The target is a bacterial L-fuculose phosphate aldolase.

Target sequence: MWTDREAKEQIIQITNELFAHGLLTATGGNISARAADGETIWITPSQLYKGGLHEEDLVRIRRDGSVVEGSRAPSVEWQMHWGAYEARPDTTGAVHTHAPVATAFGITNQVFPPINTDAIFLRDTPLVPWYMPGSKELADAVHEALKQSRGCILQNHGLMTVDKTLRKAATRAMMIEETAKIVLYVKQFGGTVSYIPDEWVERLAPLADFI

Starting minibinder sequence: MKLLKVNYSGMSFDEAVNHELVNQAIRFYERSPKLGKKQARRALKSLSKDSSDYRPHRRELLKILR

A model of the two together, with the target as the first chain:
Amino acid sequence: MWTDREAKEQIIQITNELFAHGLLTATGGNISARAADGETIWITPSQLYKGGLHEEDLVRIRRDGSVVEGSRAPSVEWQMHWGAYEARPDTTGAVHTHAPVATAFGITNQVFPPINTDAIFLRDTPLVPWYMPGSKELADAVHEALKQSRGCILQNHGLMTVDKTLRKAATRAMMIEETAKIVLYVKQFGGTVSYIPDEWVERLAPLADFI
Amino acid sequence: MKLLKVNYSGMSFDEAVNHELVNQAIRFYERSPKLGKKQARRALKSLSKDSSDYRPHRRELLKILR
């Protein structure tokens, strides 16, 4: 059984790892995990330095955003997290980052041609148009996108990922940033691009459903 | 609707981006017409007009938006 202590420990560990990798800004980004009751979530607080969060900084909230437990205000983007959880009922972790390369990728309307295996697995990552952060409109758009994918890029904002575990949601967030960076480098180098052969693209693409 | 050819071999990167913009929109449309149309609108804005494949790709995207 997933306990509240385990949920909070995972949020802190993943937040520290993402911060150390430059995927969170000082106060930007928010991470959540489903609480032990299955009906509430633990979420990072609003406007607090992400490089040194402790478990007592985390907040447990209901679907309507009301606080069940914790002394801080929850992330202002709590509605988007609930939209994400409801898009995929088996979700226990959600990651929202302001990762710089993935954000620029969205700003410039990029996609993932088959330059490597990860690009093939990520090729169906939808782009969500800009909506005000913290708004219901953003949450609804993220909800619709995440019915079809475990990640989406938020144009002019960042990205959002969900999975059966918080670790897997964070892994996808890192994969998106790393692969977006490679796309940028390929474009910057120029020259003749070598793609994964088409028969392998066809064989690999269905495996995206299992990663 | 049919995907464009999967083979990217020999394409410039701009051609490959245009090709993937269209195929992504088609794949989303097959799973969710609402999402596919949103992605097609984005793709339509993003196609490189200087590419020789611009007009065929624009035509495919417009079929999605009908």

All structures here were modelled, and each substitution's effect on binding was computed rather than measured.

## Round 1: positions 13 and 32

Phe13→Trp and Ser32→Leu together were predicted to weaken binding greatly, so the starting design remained the baseline. Phe13, in the binder's first helix, lay against the target's Pro113, Val183, Val186, Lys187 and Val193. Tryptophan kept those neighbours and added Ile115, while the binder's loop residue 32 lost touch with target Gln148. The binder's Arg31 also lost a salt bridge, and its Gln39 a hydrogen bond. Either substitution could have been responsible.

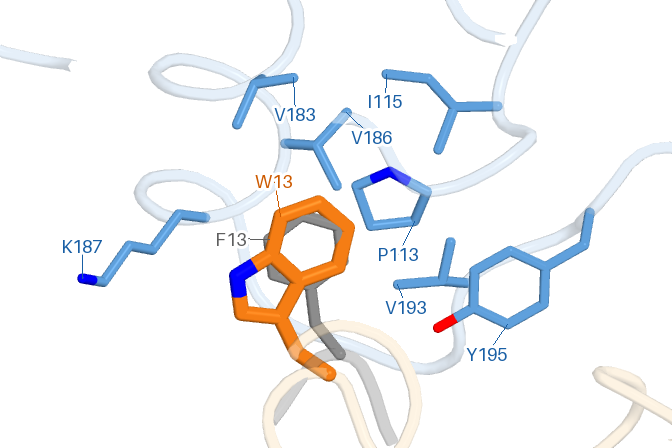
Phe13→Trp beside target Pro113, Ile115, Val183, Val186 and Lys187, with the old side chain gray, the new one orange and target residues blue. In every panel, a dashed line is a polar contact in that particular model; some don't hold up in repeat predictions, and the text doesn't count them.

## Round 2: position 6

Val6→Met left computed binding about the same and was not kept. This residue, in the binder's opening loop, traded contact with target Glu202 for contact with Val201. The longer hydrophobic side chain apparently just exchanged one modest contact for another.

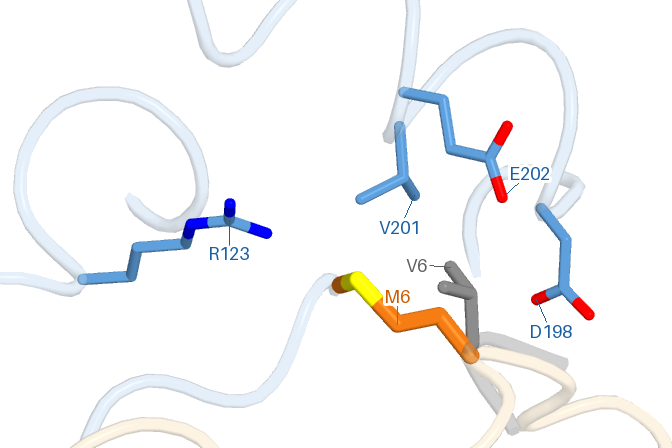
Val6→Met with target Asp198, Val201 and Glu202.

## Round 3: position 21

With Leu21→His, predicted binding hardly moved, and the baseline stood. Both side chains rested on target Val111 from the first helix, suggesting that this contact could tolerate a more polar partner. Meanwhile, the binder's Arg42 took over from Gln39 in hydrogen bonding to the backbone of target Leu127.

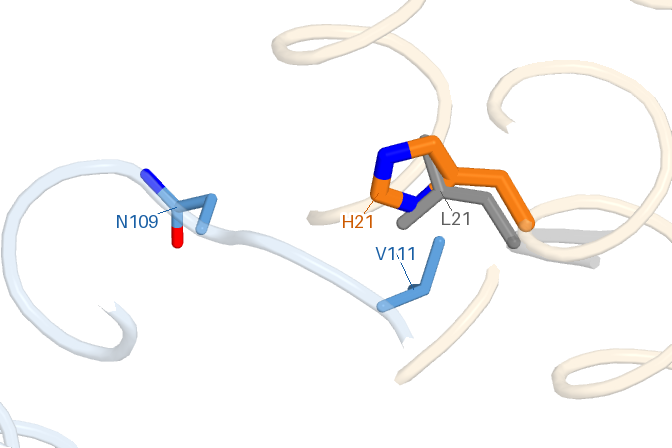
Leu21→His with target Asn109 and Val111.

## Round 4: position 39

Gln39→Lys was predicted to impair binding and was dropped. From the binder's second helix, glutamine had hydrogen bonded to the backbone of target Leu127, whereas lysine only grazed that residue. An amide can both donate and accept hydrogen bonds, and it probably fitted this stretch of backbone better than a long, charged side chain.

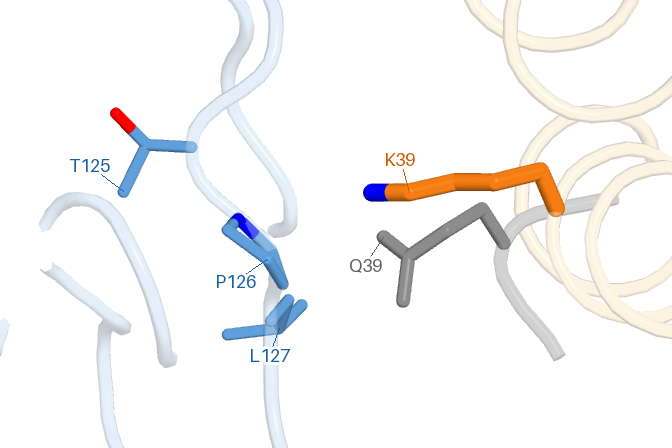
Gln39→Lys with target Thr125, Pro126 and Leu127.

## Round 5: position 20

Computed binding went down sharply with Glu20→Arg, which was discarded. Glutamate, in the first helix, had lain against target Val111 and Pro113. Arginine left Pro113, hydrogen bonded to the backbone of target Arg123 and formed a salt bridge with Asp124. However, it brought its positive charge close to Arg123, and the binder's Arg31 lost its own bridge to Asp124. The likely cost was too much positive charge around one acid.

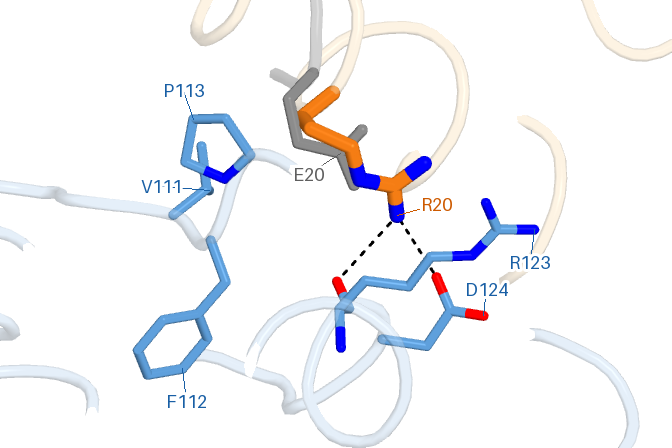
Glu20→Arg with target Val111, Pro113, Arg123 and Asp124.

## Round 6: position 27

Arg27→Glu was predicted to weaken binding, so arginine stayed. On the first helix, it had packed against target Arg123 and Asp124, forming a salt bridge with the latter despite the like charge next door. Glutamate paired with Arg123 instead, but neither it nor the binder's Arg31 bridged to Asp124. Holding Asp124 seemed to matter more than relieving the repulsion.

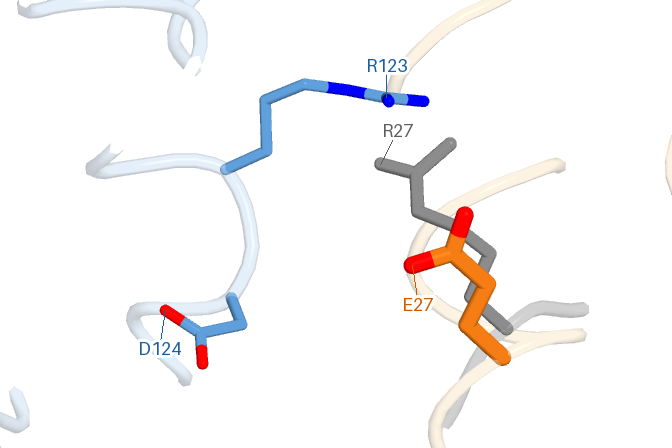
Arg27→Glu with target Arg123 and Asp124.

## Round 7: position 20

Glu20→Gln lowered computed binding and was set aside. Glutamine preserved the contacts with target Val111 and Pro113 and added a hydrogen bond to the Phe112 backbone. Yet, as in round 5, the binder's Arg31 let go of target Asp124. Both replacements removed a negative charge, which may have helped balance the arginines clustered in this region.

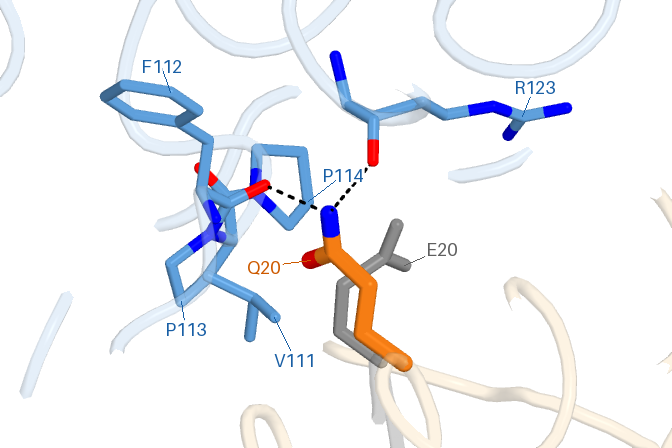
Glu20→Gln with target Val111, Phe112 and Pro113.

## Round 8: position 28

Phe28→Ser was predicted to impair binding, leaving the baseline unchanged. The ring, on the first helix, had covered target Asp124 and Pro126. Serine gave up that packing and hydrogen bonded to target Gln148. Aromatic rings stack well against proline, and a small hydroxyl probably could not make up for the lost surface.

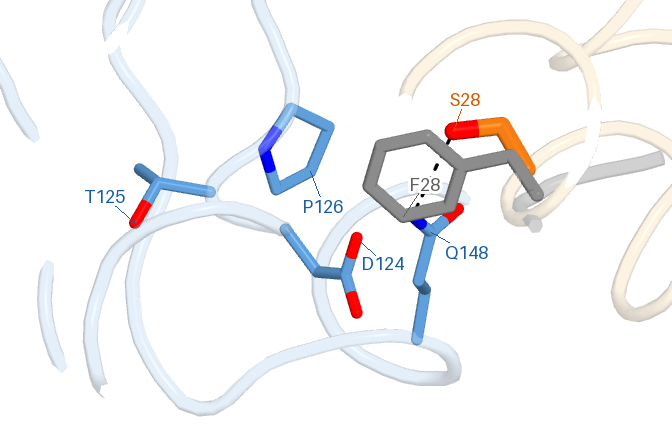
Phe28→Ser with target Asp124, Pro126 and Gln148.

## Round 9: position 38

Lys38→Gln was predicted to strengthen binding, and this design became the baseline. Lysine, in the second helix, had made no lasting contact with the target. Glutamine hydrogen bonded to the backbone of target Leu127 and packed against Pro129, while the binder's Phe28 and Leu35 picked up target Gln148 and Ala145, respectively. As at position 39, a neutral amide appeared to suit this target loop better than lysine.

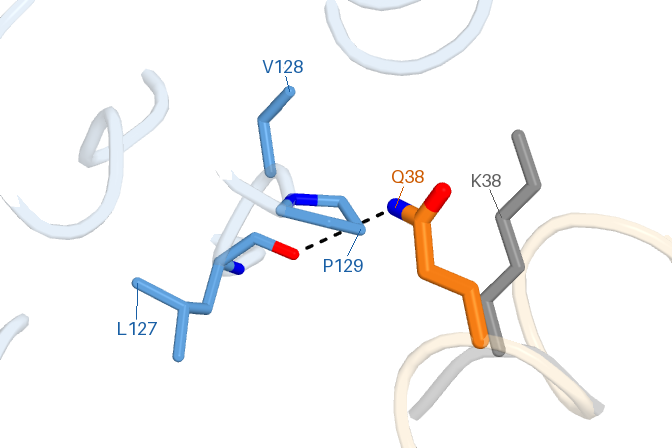
Lys38→Gln with target Leu127, Val128 and Pro129.

## Round 10: positions 24 and 35

Gln24→Ile with Leu35→Lys sent computed binding far down, and neither was kept. In the baseline, first-helix Gln24 hydrogen bonded to the backbone of target Arg123 and Thr125, and second-helix Leu35 lay against Pro126, Ala145 and Gln148. The variant could not be placed reliably on the target, so its contacts were unknown. Isoleucine's side chain cannot hydrogen bond, and lysine adds charge where leucine had packed, so either or both might have done the damage.

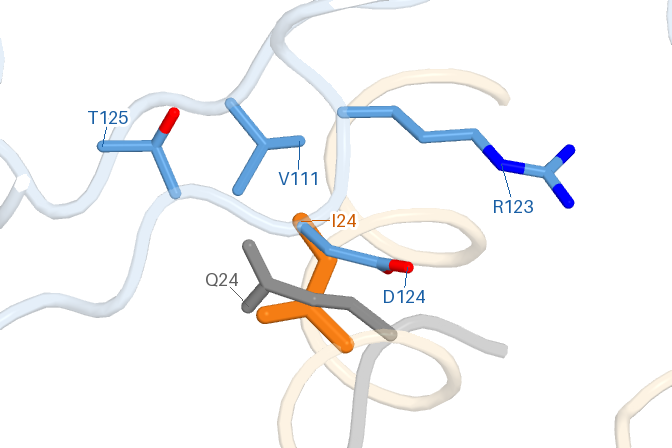
Gln24→Ile with target Val111, Arg123, Asp124 and Thr125.

## Round 11: position 39

Gln39→Arg was predicted to weaken binding and was not adopted. Glutamine had packed on target Pro126 and hydrogen bonded to the Leu127 backbone, but arginine merely brushed Asn109, Gln110, Val111 and Leu127. Both long, positive replacements had now lost that bond, which suggested a need for glutamine's particular reach and geometry.

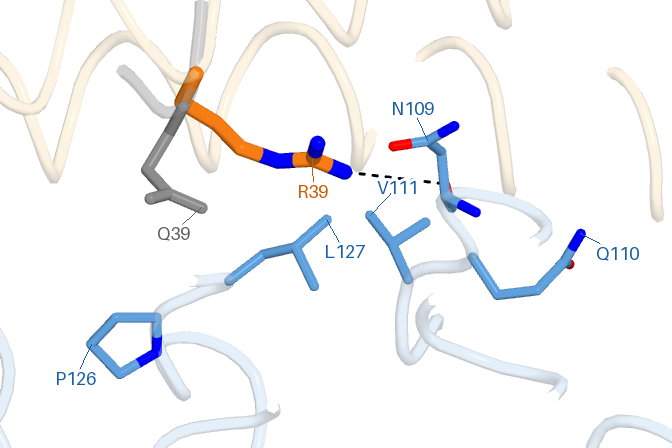
Gln39→Arg with target Asn109, Gln110, Val111, Pro126 and Leu127.

## Round 12: position 6

Val6→Ser made little difference to predicted binding, and valine remained. In this baseline it touched target Asp198, Val201 and Glu202, while serine touched only Glu202. With both a longer and a smaller side chain tolerated, this loop position seemed to contribute little.

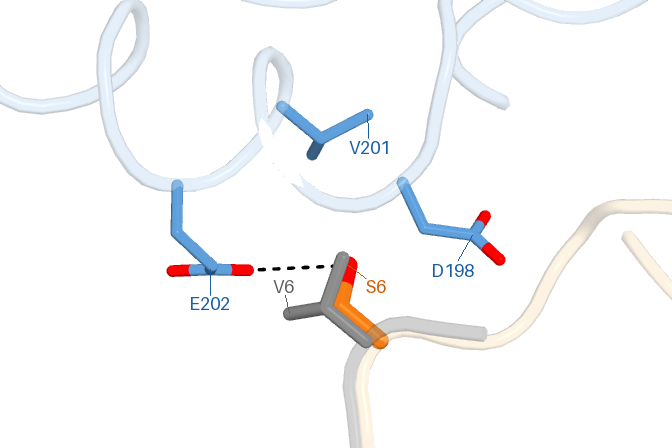
Val6→Ser with target Asp198, Val201 and Glu202.

## Round 13: positions 42 and 46

Arg42→Leu and Ser46→Gly together were predicted to improve binding, and both joined Gln38 in the baseline. From the second helix, Arg42 had hydrogen bonded to the backbone of target Asn109 and Gln110 and touched Leu127. Leucine gave up those bonds and nestled against Leu127, Pro129 and Gln155, a plausible match for that largely nonpolar surface.

Further along the helix, Ser46 had bonded to the backbone of target Asn109, whereas glycine bonded to Gln110 through its own backbone. The binder's Lys45 also came to rest on Asn109. Losing the serine side chain may have allowed a closer approach, but neither substitution was tried alone, so the gain belonged to the pair.

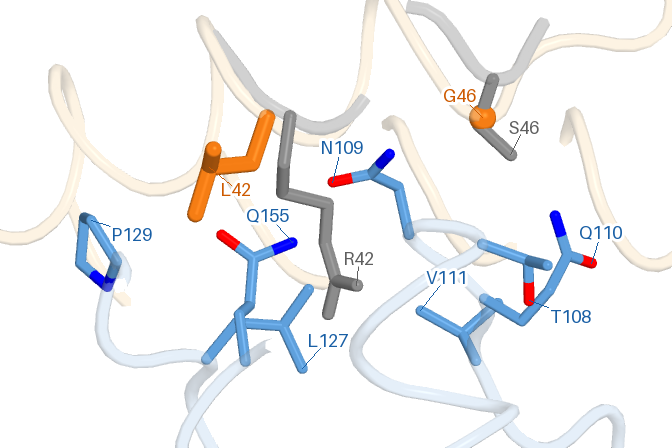
Arg42→Leu and Ser46→Gly with target Asn109, Gln110, Leu127, Pro129 and Gln155.

## Round 14: positions 7 and 21

Asn7→Ser with Leu21→His left computed binding essentially level, and the pair was not carried forward. In the binder's opening loop, serine turned a glancing contact with target Asp198 into a hydrogen bond. Histidine stayed on target Val111 and bonded to the Asn109 backbone. The binder's Val6 lost some packing, but it was unclear why the new bonds brought no net gain.

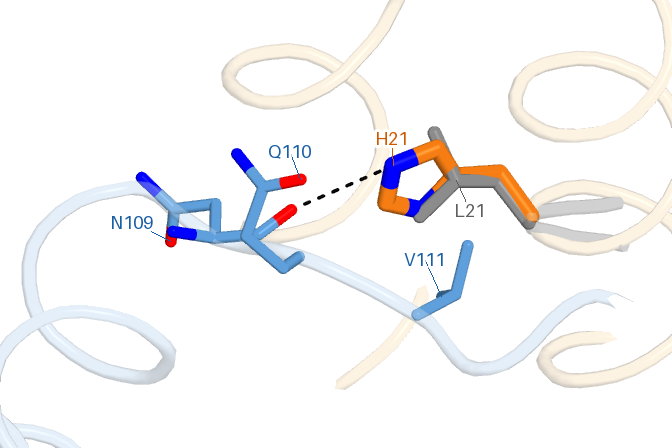
Leu21→His with target Asn109, Gln110 and Val111.

## Round 15: position 22

Computed binding went down with Val22→Ala, so valine was retained. Neither side chain at this first-helix position made sustained contact with the target, and the mixed changes elsewhere did not explain the result. Valine may have supported the binder's own fold.

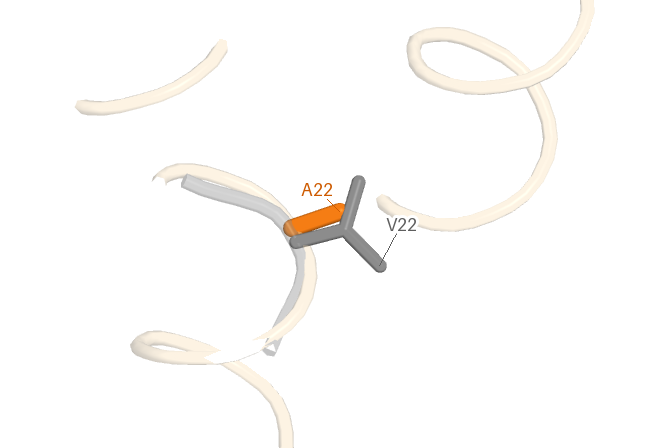
Val22→Ala, with no target residue near enough to be drawn.

## Round 16: position 13

Phe13→Leu was predicted to leave binding about unchanged, and the baseline held. Leucine kept target Val186 and Lys187, lost Pro113 and Val183, and formed a backbone hydrogen bond to Tyr195. This patch apparently accepted a smaller hydrophobic side chain without an aromatic ring.

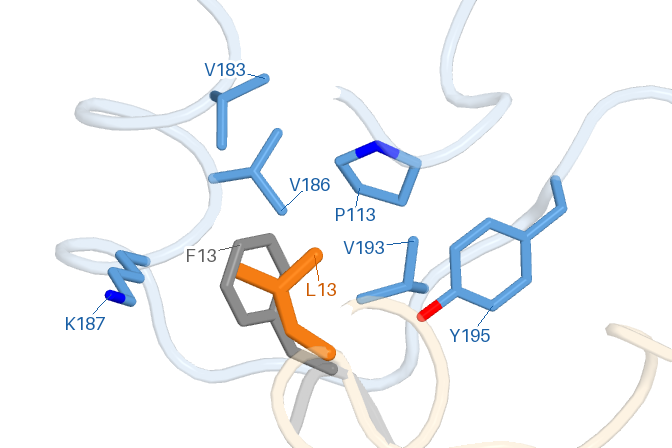
Phe13→Leu with target Pro113, Val183, Val186, Lys187 and Tyr195.

## Round 17: positions 27 and 31

Arg27→Lys and Arg31→His together were predicted to impair binding and were not kept. Both first-helix arginines had formed salt bridges with target Asp124. Lysine preserved its bridge but lost the packing on Arg123 and Asp124, while histidine left the acid for target Gln148. A looser hold on Asp124 would fit round 6, though the substitutions' separate effects were unknown.

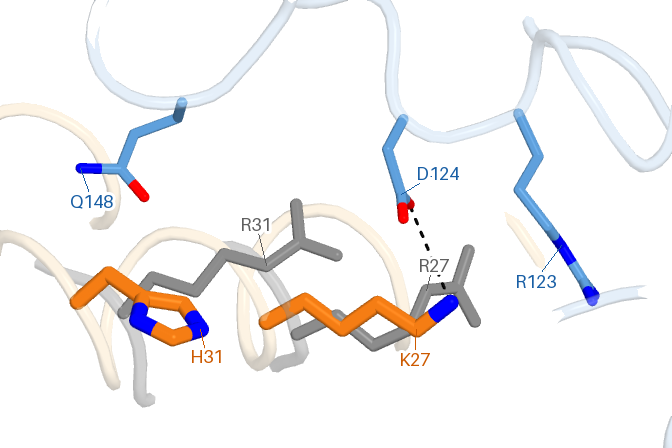
Arg27→Lys and Arg31→His with target Arg123, Asp124 and Gln148.

## The design and its target

The best design came from round 13 and carried Lys38→Gln, Arg42→Leu and Ser46→Gly. It was predicted to bind more strongly than the starting design, with a confidently modelled interface.

Final sequence: MKLLKVNYSGMSFDEAVNHELVNQAIRFYERSPKLGKQQARLALKGLSKDSSDYRPHRRELLKILR

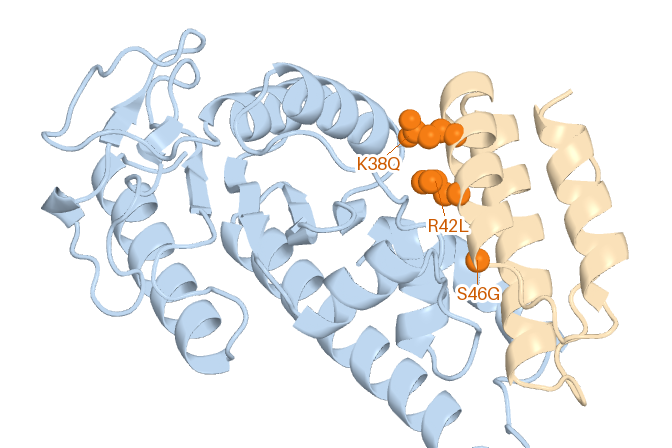
The final complex, with the target pale blue, the binder pale orange and the side chains that differ from the start as orange spheres.

Along the target's loop from Pro126 to Pro129, the predictions favored uncharged binder side chains. These were an aromatic ring at 28 against Pro126, glutamine at 39 for the Leu127 backbone, and glutamine at 38, which in the final model packed on Pro129 without its earlier hydrogen bond. Leucine at 42 was favored in combination with glycine at 46.

Around target Arg123 and Asp124, the predictions favored keeping the binder's Arg27 and Arg31, with Glu20 nearby. Binder position 13 covered the patch around target Val186 with either phenylalanine or leucine, next to backbone bonds from binder residues 11 and 12 to target Tyr195. Gln24 and Leu35 appeared worth preserving, though they were only changed together, and so did Val22, away from the interface. Positions 6 and 21 tolerated the alternatives tried.

The predictions argued against positive charge at binder positions 20, 38 and 39, an acid at 27, and a small polar residue at 28. Added hydrogen bonds and salt bridges were no guarantee of better computed binding, especially when the binder's existing hold on target Asp124 loosened.